The binder covers a surface of the DUF2829 domain-containing protein made up of several strands, their neighbouring loops and short stretches of helix. It is a 64-residue minibinder that faces this surface with two helices.

Target sequence: MNFGQAIEAVKSGAKIYREGWNGKGQFVIKAGGYTVKESRPGSDYAKHGIGLGEEFTIAAHLDLKNAQGVMQPGWVPSQGDMFAEDWLAEPVAE

Starting binder: MSEEERTTLFQYRLYKEAKERYIRLVEENPESYDADEVQSLLDWYDDPIDHYEQELEEIRRRAQ

The two are predicted to dock like this:
Amino acid sequence: MNFGQAIEAVKSGAKIYREGWNGKGQFVIKAGGYTVKESRPGSDYAKHGIGLGEEFTIAAHLDLKNAQGVMQPGWVPSQGDMFAEDWLAEPVAE
Amino acid sequence: MSEEERTTLFQYRLYKEAKERYIRLVEENPESYDADEVQSLLDWYDDPIDHYEQELEEIRRRAQ
Repeated sequence: MNFGQAIEAVKSGAKIYREGWNGKGQFVIKAGGYTVKESRPGSDYAKHGIGLGEEFTIAAHLDLKNAQGVMQPGWVPSQGDMFAEDWLAEPVAE
Repeated sequence: MSEEERTTLFQYRLYKEAKERYIRLVEENPESYDADEVQSLLDWYDDPIDHYEQELEEIRRRAQ
């Protein structure tokens, strides 16, 4: 599928990845879209004065599970990713 | 299990397992990591983990 189709799939709750990532267990998911009651003490949010005794929203965004199995917050597609046609989508339920 | 519960459980497990994997990577090579950056990422993981855990509890409560 193309990138536009992949983006619609990830918005619907699928994980998306490129065939050219060669099965290294990498994928992108939609994340966020929820409100946090307050920031954790010592967090980067708290250090910058965000969520100190008040709610704040984590907007919807994309996260990457990288080849090391670690989540990278805030995935941004490359130009190559945006023009790629080797996108795949898999539902997370099963 | 409902689709809502399955999706929420997947999100919970994803971030929890990724946090555990990150801890192991740091333990295997502590010289390769900055301590403040490690603490920052560990704290970051706890936000989605706690969120999905609470959501899972609510979903399961509604199913009773």

All structures and binding effects here come from computation rather than measurement. Each mutant is compared with its parent, the best design up to that point.

## Mutant 1: Y15H and D43L

Q: Does combining Y15H in helix 1 with D43L in helix 2 improve or worsen predicted binding?

A: Neither; it looks neutral. One mutation shrinks an aromatic ring and the other replaces an acid with a hydrophobic side chain. Neither design can be placed reliably on the target, so contacts offer no explanation. The starting design remains the parent.

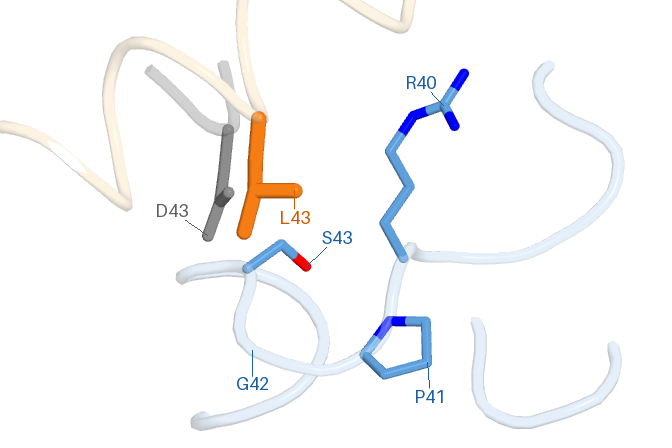
D43L near target Arg40, Pro41, Gly42 and Ser43, with the old side chain gray, the new one orange and target residues blue. Only one of the repeated predictions is pictured each time, with dashes for its possible hydrogen bonds; the description keeps to bonds found in a majority of the models.

## Mutant 2: D43A

Q: Which better describes D43A: a stronger predicted binder than the parent, or a weaker one?

A: A stronger one. The binder now takes a defined position, with Ala43 against target Arg40 and Ser43. A small, uncharged side chain may fit this loop better than aspartate; the bulkier leucine, tested only alongside Y15H, cannot be judged separately. D43A is carried forward.

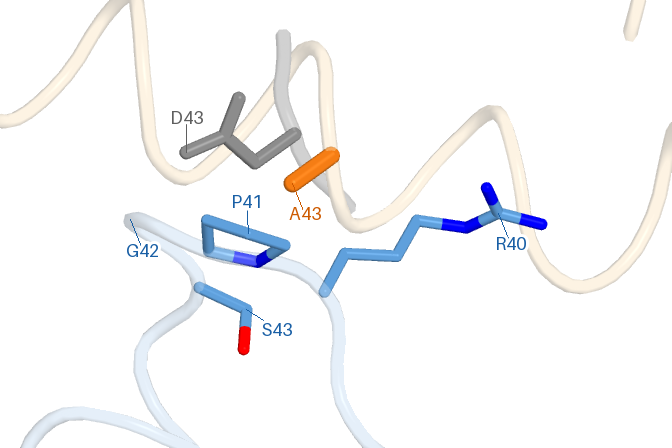
D43A beside the target loop from Arg40 to Ser43.

## Mutant 3: F10I

Q: If F10I were made in helix 1, would the binder lose grip?

A: Yes, its predicted grip would loosen greatly. Binder Phe10 lies against target Phe27 and Val92, while the mutant has no dependable placement. Isoleucine is also hydrophobic, so this patch probably needs the broad, flat ring.

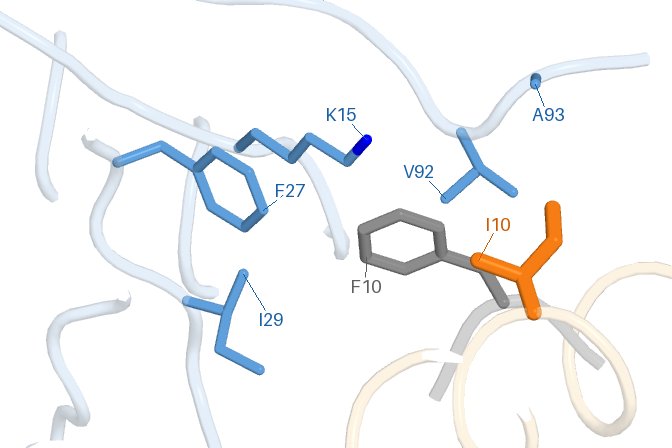
F10I among target Lys15, Phe27, Ile29 and Val92.

## Mutant 4: Y22I

Q: I'm deciding whether to order Y22I. Is it predicted to bind better or worse than the parent?

A: Far worse. Tyr22, in binder helix 1, rests on target Val70; with isoleucine, the bound arrangement becomes uncertain. The shorter, branched side chain may replace neither the ring's contact nor its support for the binder's fold.

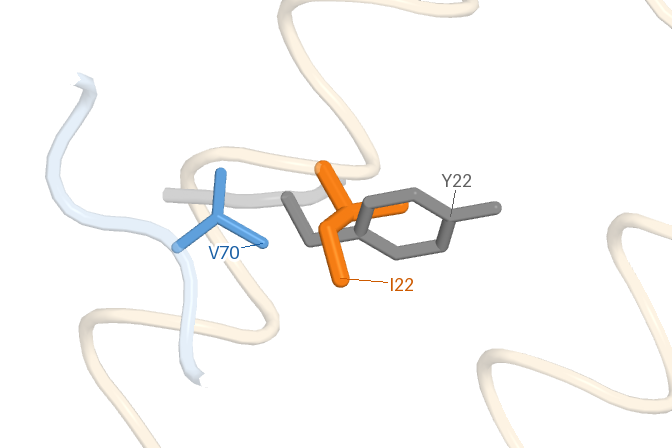
Y22I next to target Val70.

## Mutant 5: P48S

Q: Can you tell me whether P48S, in helix 2, improves or worsens predicted binding?

A: It worsens it sharply. Binder Pro48 only grazes target Tyr34, yet the serine mutant cannot be placed with confidence. So slight a contact hardly explains the loss; proline's rigidity may help shape the nearby backbone.

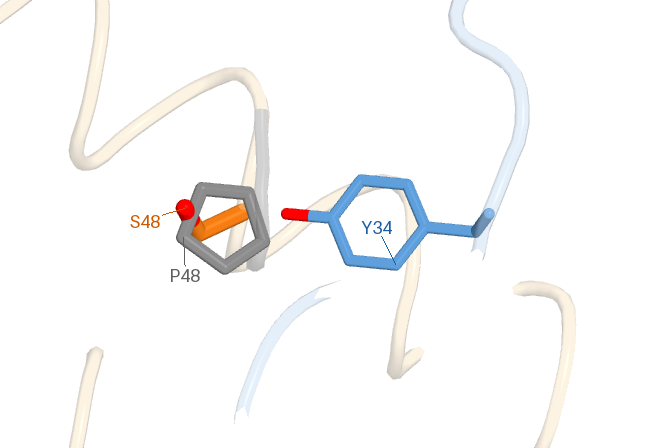
P48S near target Tyr34, with the mutant laid onto the parent's pose.

## Mutant 6: W44V

Q: Is W44V, in helix 2, expected to make a stronger binder or a weaker one?

A: A much weaker one. Binder Trp44 covers target Met71 and Pro73, and no reliable complex emerges with valine. Valine is probably too small to span this nonpolar surface.

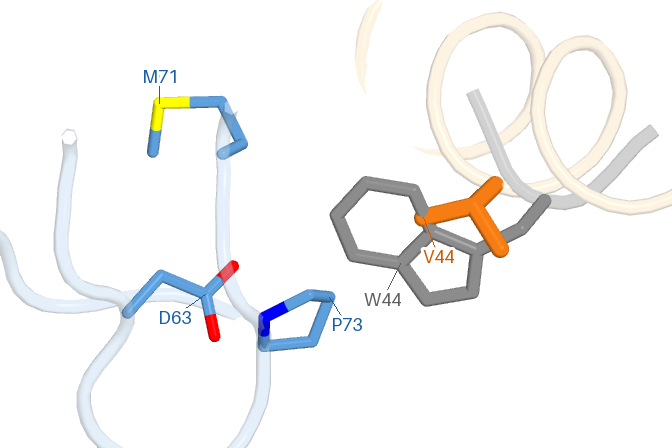
W44V facing target Asp63, Met71 and Pro73.

## Mutant 7: T7I and A18T

Q: With T7I and A18T together in helix 1, would the binder lose grip?

A: No, its predicted grip would tighten greatly. Binder Thr7 only brushes target Val92, whereas Ile7 sits against target Gly13. Binder Ala18 meets target Met71, and the larger Thr18 also reaches target Lys65 and Gly69. Elsewhere, binder Trp44 gains contact with target Asp63, and binder Asp47 with target Ile58. The added bulk may fill gaps, though neither mutation can be credited alone. Both are carried forward.

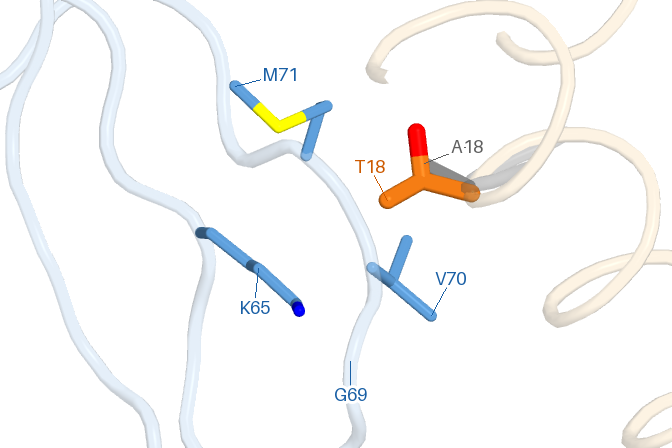
A18T with target Lys65, Gly69, Val70 and Met71.

## Mutant 8: R21A

Q: Before I order R21A, is it predicted to bind better or worse than the parent?

A: Worse. Arg21, in binder helix 1, hydrogen-bonds to the backbone of target Gln68 and lies against target Gly69. Alanine loses the bond and scarcely reaches Gly69, suggesting that a long, polar side chain suits this edge. The contacts recently gained by binder Trp44 and Asp47 also disappear.

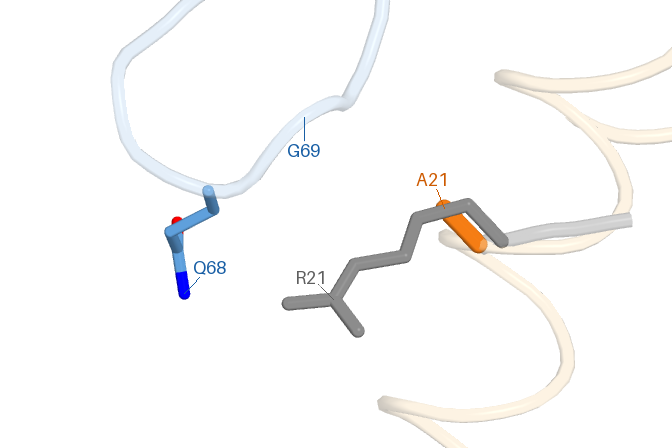
R21A beside target Gln68 and Gly69.

## Mutant 9: Y22M and S40T

Q: Does pairing Y22M in helix 1 with S40T in helix 2 improve or worsen predicted binding?

A: It worsens it severely. In the parent, Tyr22 contacts target Val70, while Ser40 hydrogen-bonds to target Asp44, Lys47 and the Gly42 backbone. The mutant has no trustworthy placement. Methionine lacks the ring and threonine's extra methyl could crowd a polar site, but their effects cannot be separated.

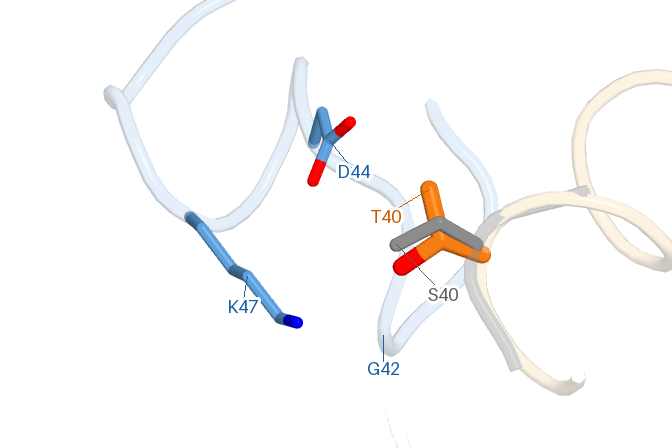
S40T among target Gly42, Asp44 and Lys47.

## Mutant 10: Q39V

Q: Which better describes Q39V, in helix 2: a stronger binder or a weaker one?

A: Neither; it is predicted to bind equivalently. Glutamine and valine both rest against target Gly42, so the amide appears dispensable. The parent keeps Gln39.

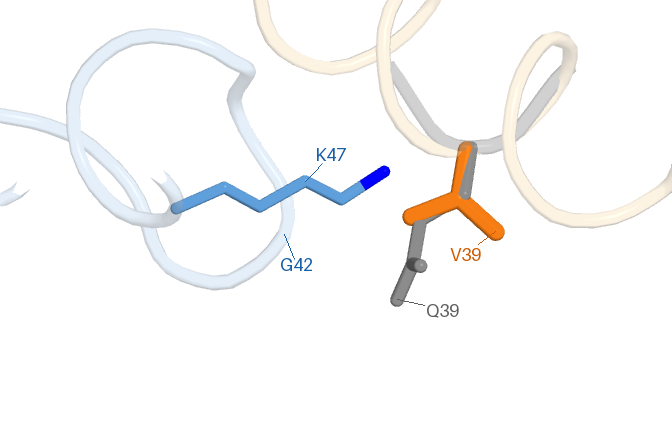
Q39V near target Gly42 and Lys47.

## Mutant 11: L25P

Q: Would L25P, in helix 1, cost the binder its grip?

A: Yes, its modelled grip would loosen greatly. Binder Leu25 only skims target Gln68 and Val70, but the mutant's position on the target becomes uncertain. Proline lacks the backbone hydrogen that helical bonding needs, so a disturbed helix is the likely cause.

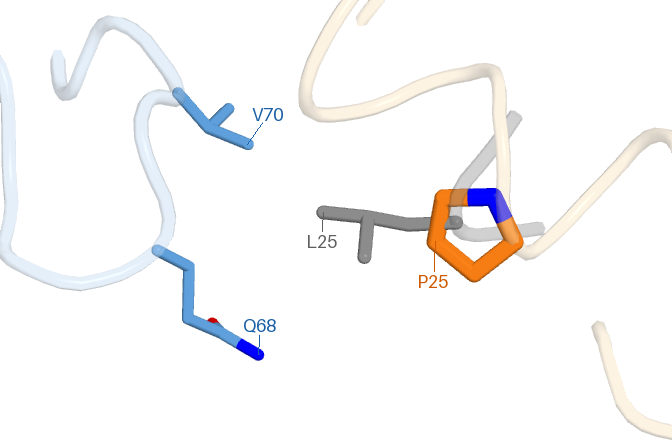
L25P near target Gln68 and Val70, with the mutant laid onto the parent's pose.

## Mutant 12: L41T

Q: I'm considering L41T, in helix 2. Does it bind better or worse than the parent?

A: Better; predicted binding improves. Binder Leu41 touches target Pro73, whereas threonine makes no lasting target contact. Binder Thr18 and Arg21 now meet target Val70, and binder Ser40 meets target Ser43. In exchange, binder Ile7 leaves target Gly13, Thr18 leaves target Gly69, and Ser40 loses its bond to the target's Gly42 backbone. The smaller residue may let the helices settle differently, an indirect benefit. L41T is carried forward.

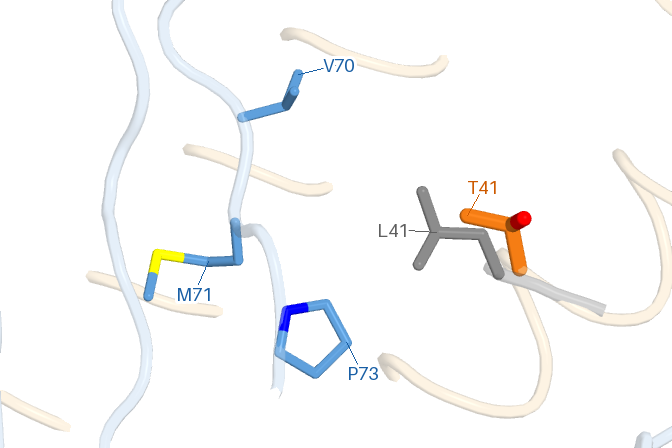
L41T with target Val70, Met71 and Pro73.

## Mutant 13: D36L

Q: Can you tell me whether D36L, in helix 2, improves or worsens predicted binding?

A: Neither; it looks neutral. Aspartate and leucine both make only glancing contact with target Lys47, so the negative charge seems to add little despite the nearby lysine. The parent keeps Asp36.

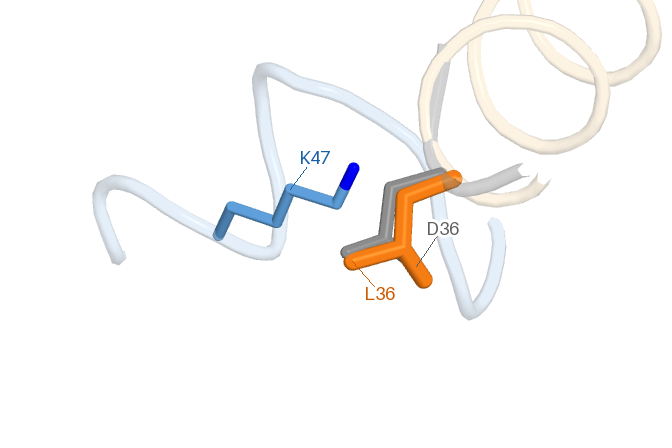
D36L beside target Lys47.

## Mutant 14: Y45W

Q: Does Y45W, in helix 2, give a stronger predicted binder or a weaker one?

A: A far weaker one. Binder Tyr45 lies against target Met71 and hydrogen-bonds to its backbone. Tryptophan touches target Met71 and Pro73 but loses that bond. Binder Tyr15 also parts from target Met71, and binder Thr18 from target Lys65 and Val70, suggesting that the larger ring displaces helix 1. New contacts from binder Ile7 to target Gly13 and binder Gln39 to the target's Pro41 backbone do not compensate.

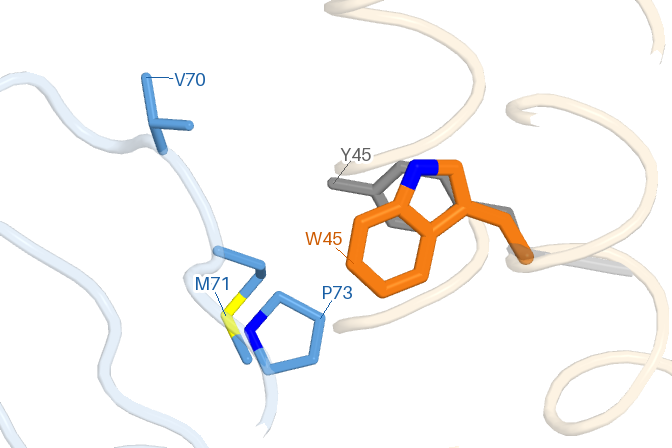
Y45W facing target Val70, Met71 and Pro73.

## Mutant 15: Y22S

Q: If Y22S were made, would the binder lose grip?

A: Yes, its predicted grip would loosen. In this parent Tyr22 only brushes target Val70, as does serine, and binder Ile7 regains target Gly13 in the mutant. These contacts do not explain the drop. Every mutant lacking this ring fares worse, so it may support the binder's own structure.

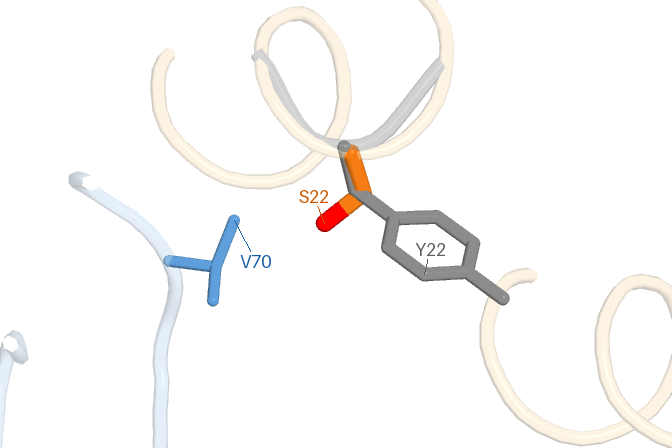
Y22S next to target Val70.

## Mutant 16: Q39V

Q: Suppose I order Q39V on the parent that now carries L41T. Is it expected to bind better or worse?

A: Neither, it's about the same. Either side chain contacts target Gly42, and the return of binder Ile7 to target Gly13 brings no clear benefit. Gln39 again stays.

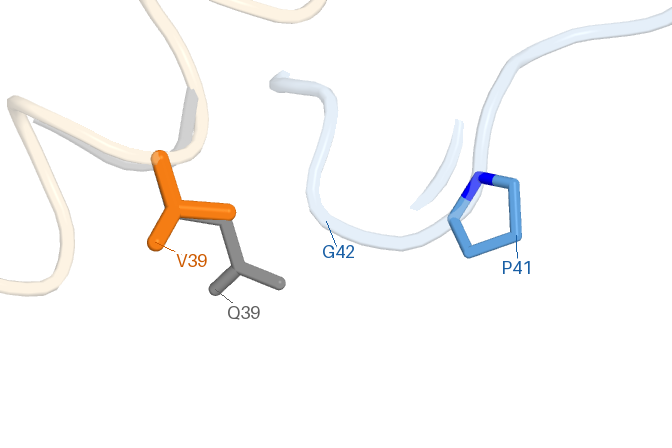
Q39V beside target Pro41 and Gly42.

## Mutant 17: Q11K

Q: Does Q11K, in helix 1, improve or worsen predicted binding?

A: It improves it. Lysine keeps glutamine's hydrogen bond to the backbone of target Lys30, and binder Ile7 regains target Gly13. That contact also returns in neutral and weaker mutants, so it is unlikely to be the whole explanation. A charged amine may be the better partner for a backbone carbonyl. Q11K is carried forward.

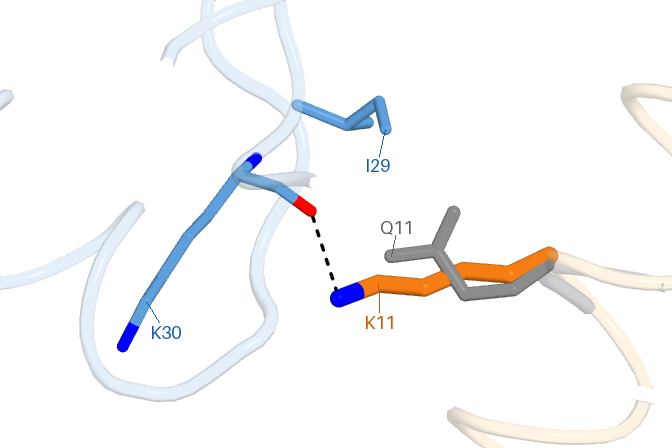
Q11K with target Ile29 and Lys30.

## Mutant 18: D47A

Q: Which better describes D47A, in helix 2: a stronger predicted binder or a weaker one?

A: A weaker one. Binder Asp47 forms a salt bridge with target Arg40 and rests on target Val36; alanine merely grazes target Tyr34 and Arg40. Binder Ser40 gains a hydrogen bond to target Asp44, and binder Asp50 leans on target Arg40, but these apparently cannot replace the charge pair.

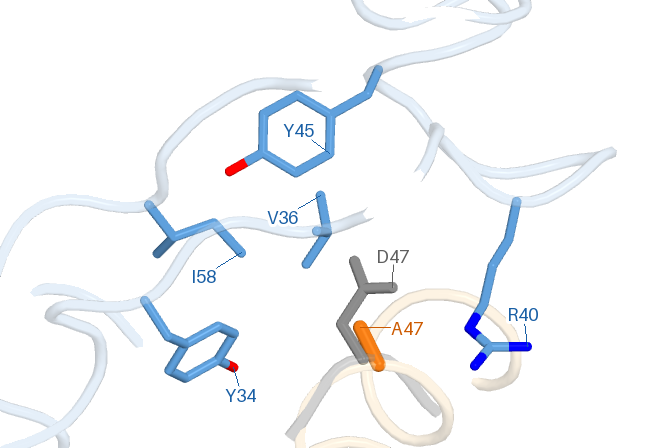
D47A among target Tyr34, Val36, Arg40 and Ile58.

## Mutant 19: L25P

Q: If L25P were added to the parent that now carries L41T and Q11K, would it lose grip?

A: Yes, its predicted grip would loosen. The light contact of binder Leu25 with target Gln68 and Val70 gives way to no persistent contact. The loss is milder than before, but again fits proline disturbing helix 1.

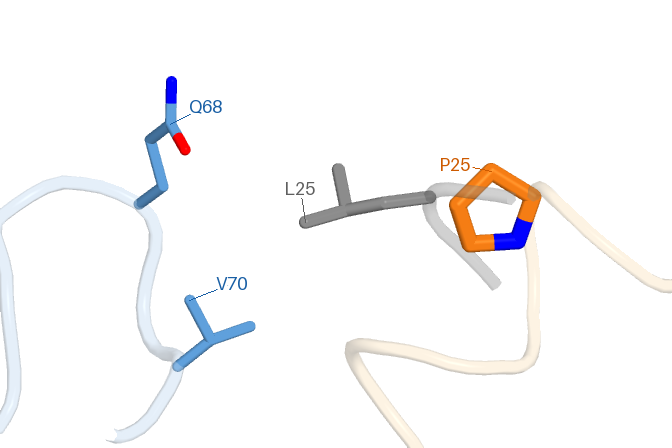
L25P near target Gln68 and Val70.

## The resulting design

The best design is mutant 17, which carries T7I, Q11K, A18T, L41T and D43A. It is predicted to bind far better than the start, and its interface is modelled with confidence.

Final binder: MSEEERITLFKYRLYKETKERYIRLVEENPESYDADEVQSTLAWYDDPIDHYEQELEEIRRRAQ

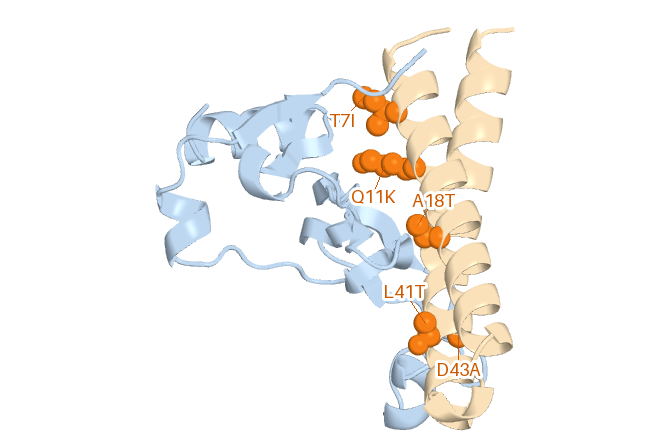
The whole final complex, with the target pale blue, the binder pale orange and side chains that differ from the start as orange spheres.

## What the target favors

The predictions favor aromatic and hydrophobic side chains over the target's strands. Binder Phe10 covers target Phe27 and Val92, Trp44 covers target Met71 and Pro73, and Tyr45 bonds to the target's Met71 backbone. Each fares far better than the replacement tried. Binder Leu14 and Tyr15 add contacts with target Ile29 and Met71, though neither is tested alone.

Along helix 1, the predictions favor Ile7 and Thr18 as a pair, with long, basic side chains at 11 and 21. On helix 2, they favor a small Ala43 against the target loop, threonine over leucine at 41, and an acid at 47 facing target Arg40. Untested salt bridges also join binder Asp50 to target Arg40 and binder Arg6 to target Glu94.

Binder positions 36 and 39 tolerate the hydrophobic replacements tried, without predicted gain. The predictions argue against removing the rings at 10, 22 or 44, enlarging the ring at 45, putting proline at 25, or trading Pro48 for serine. Even a residue with little target contact can matter, probably by holding the binder in shape.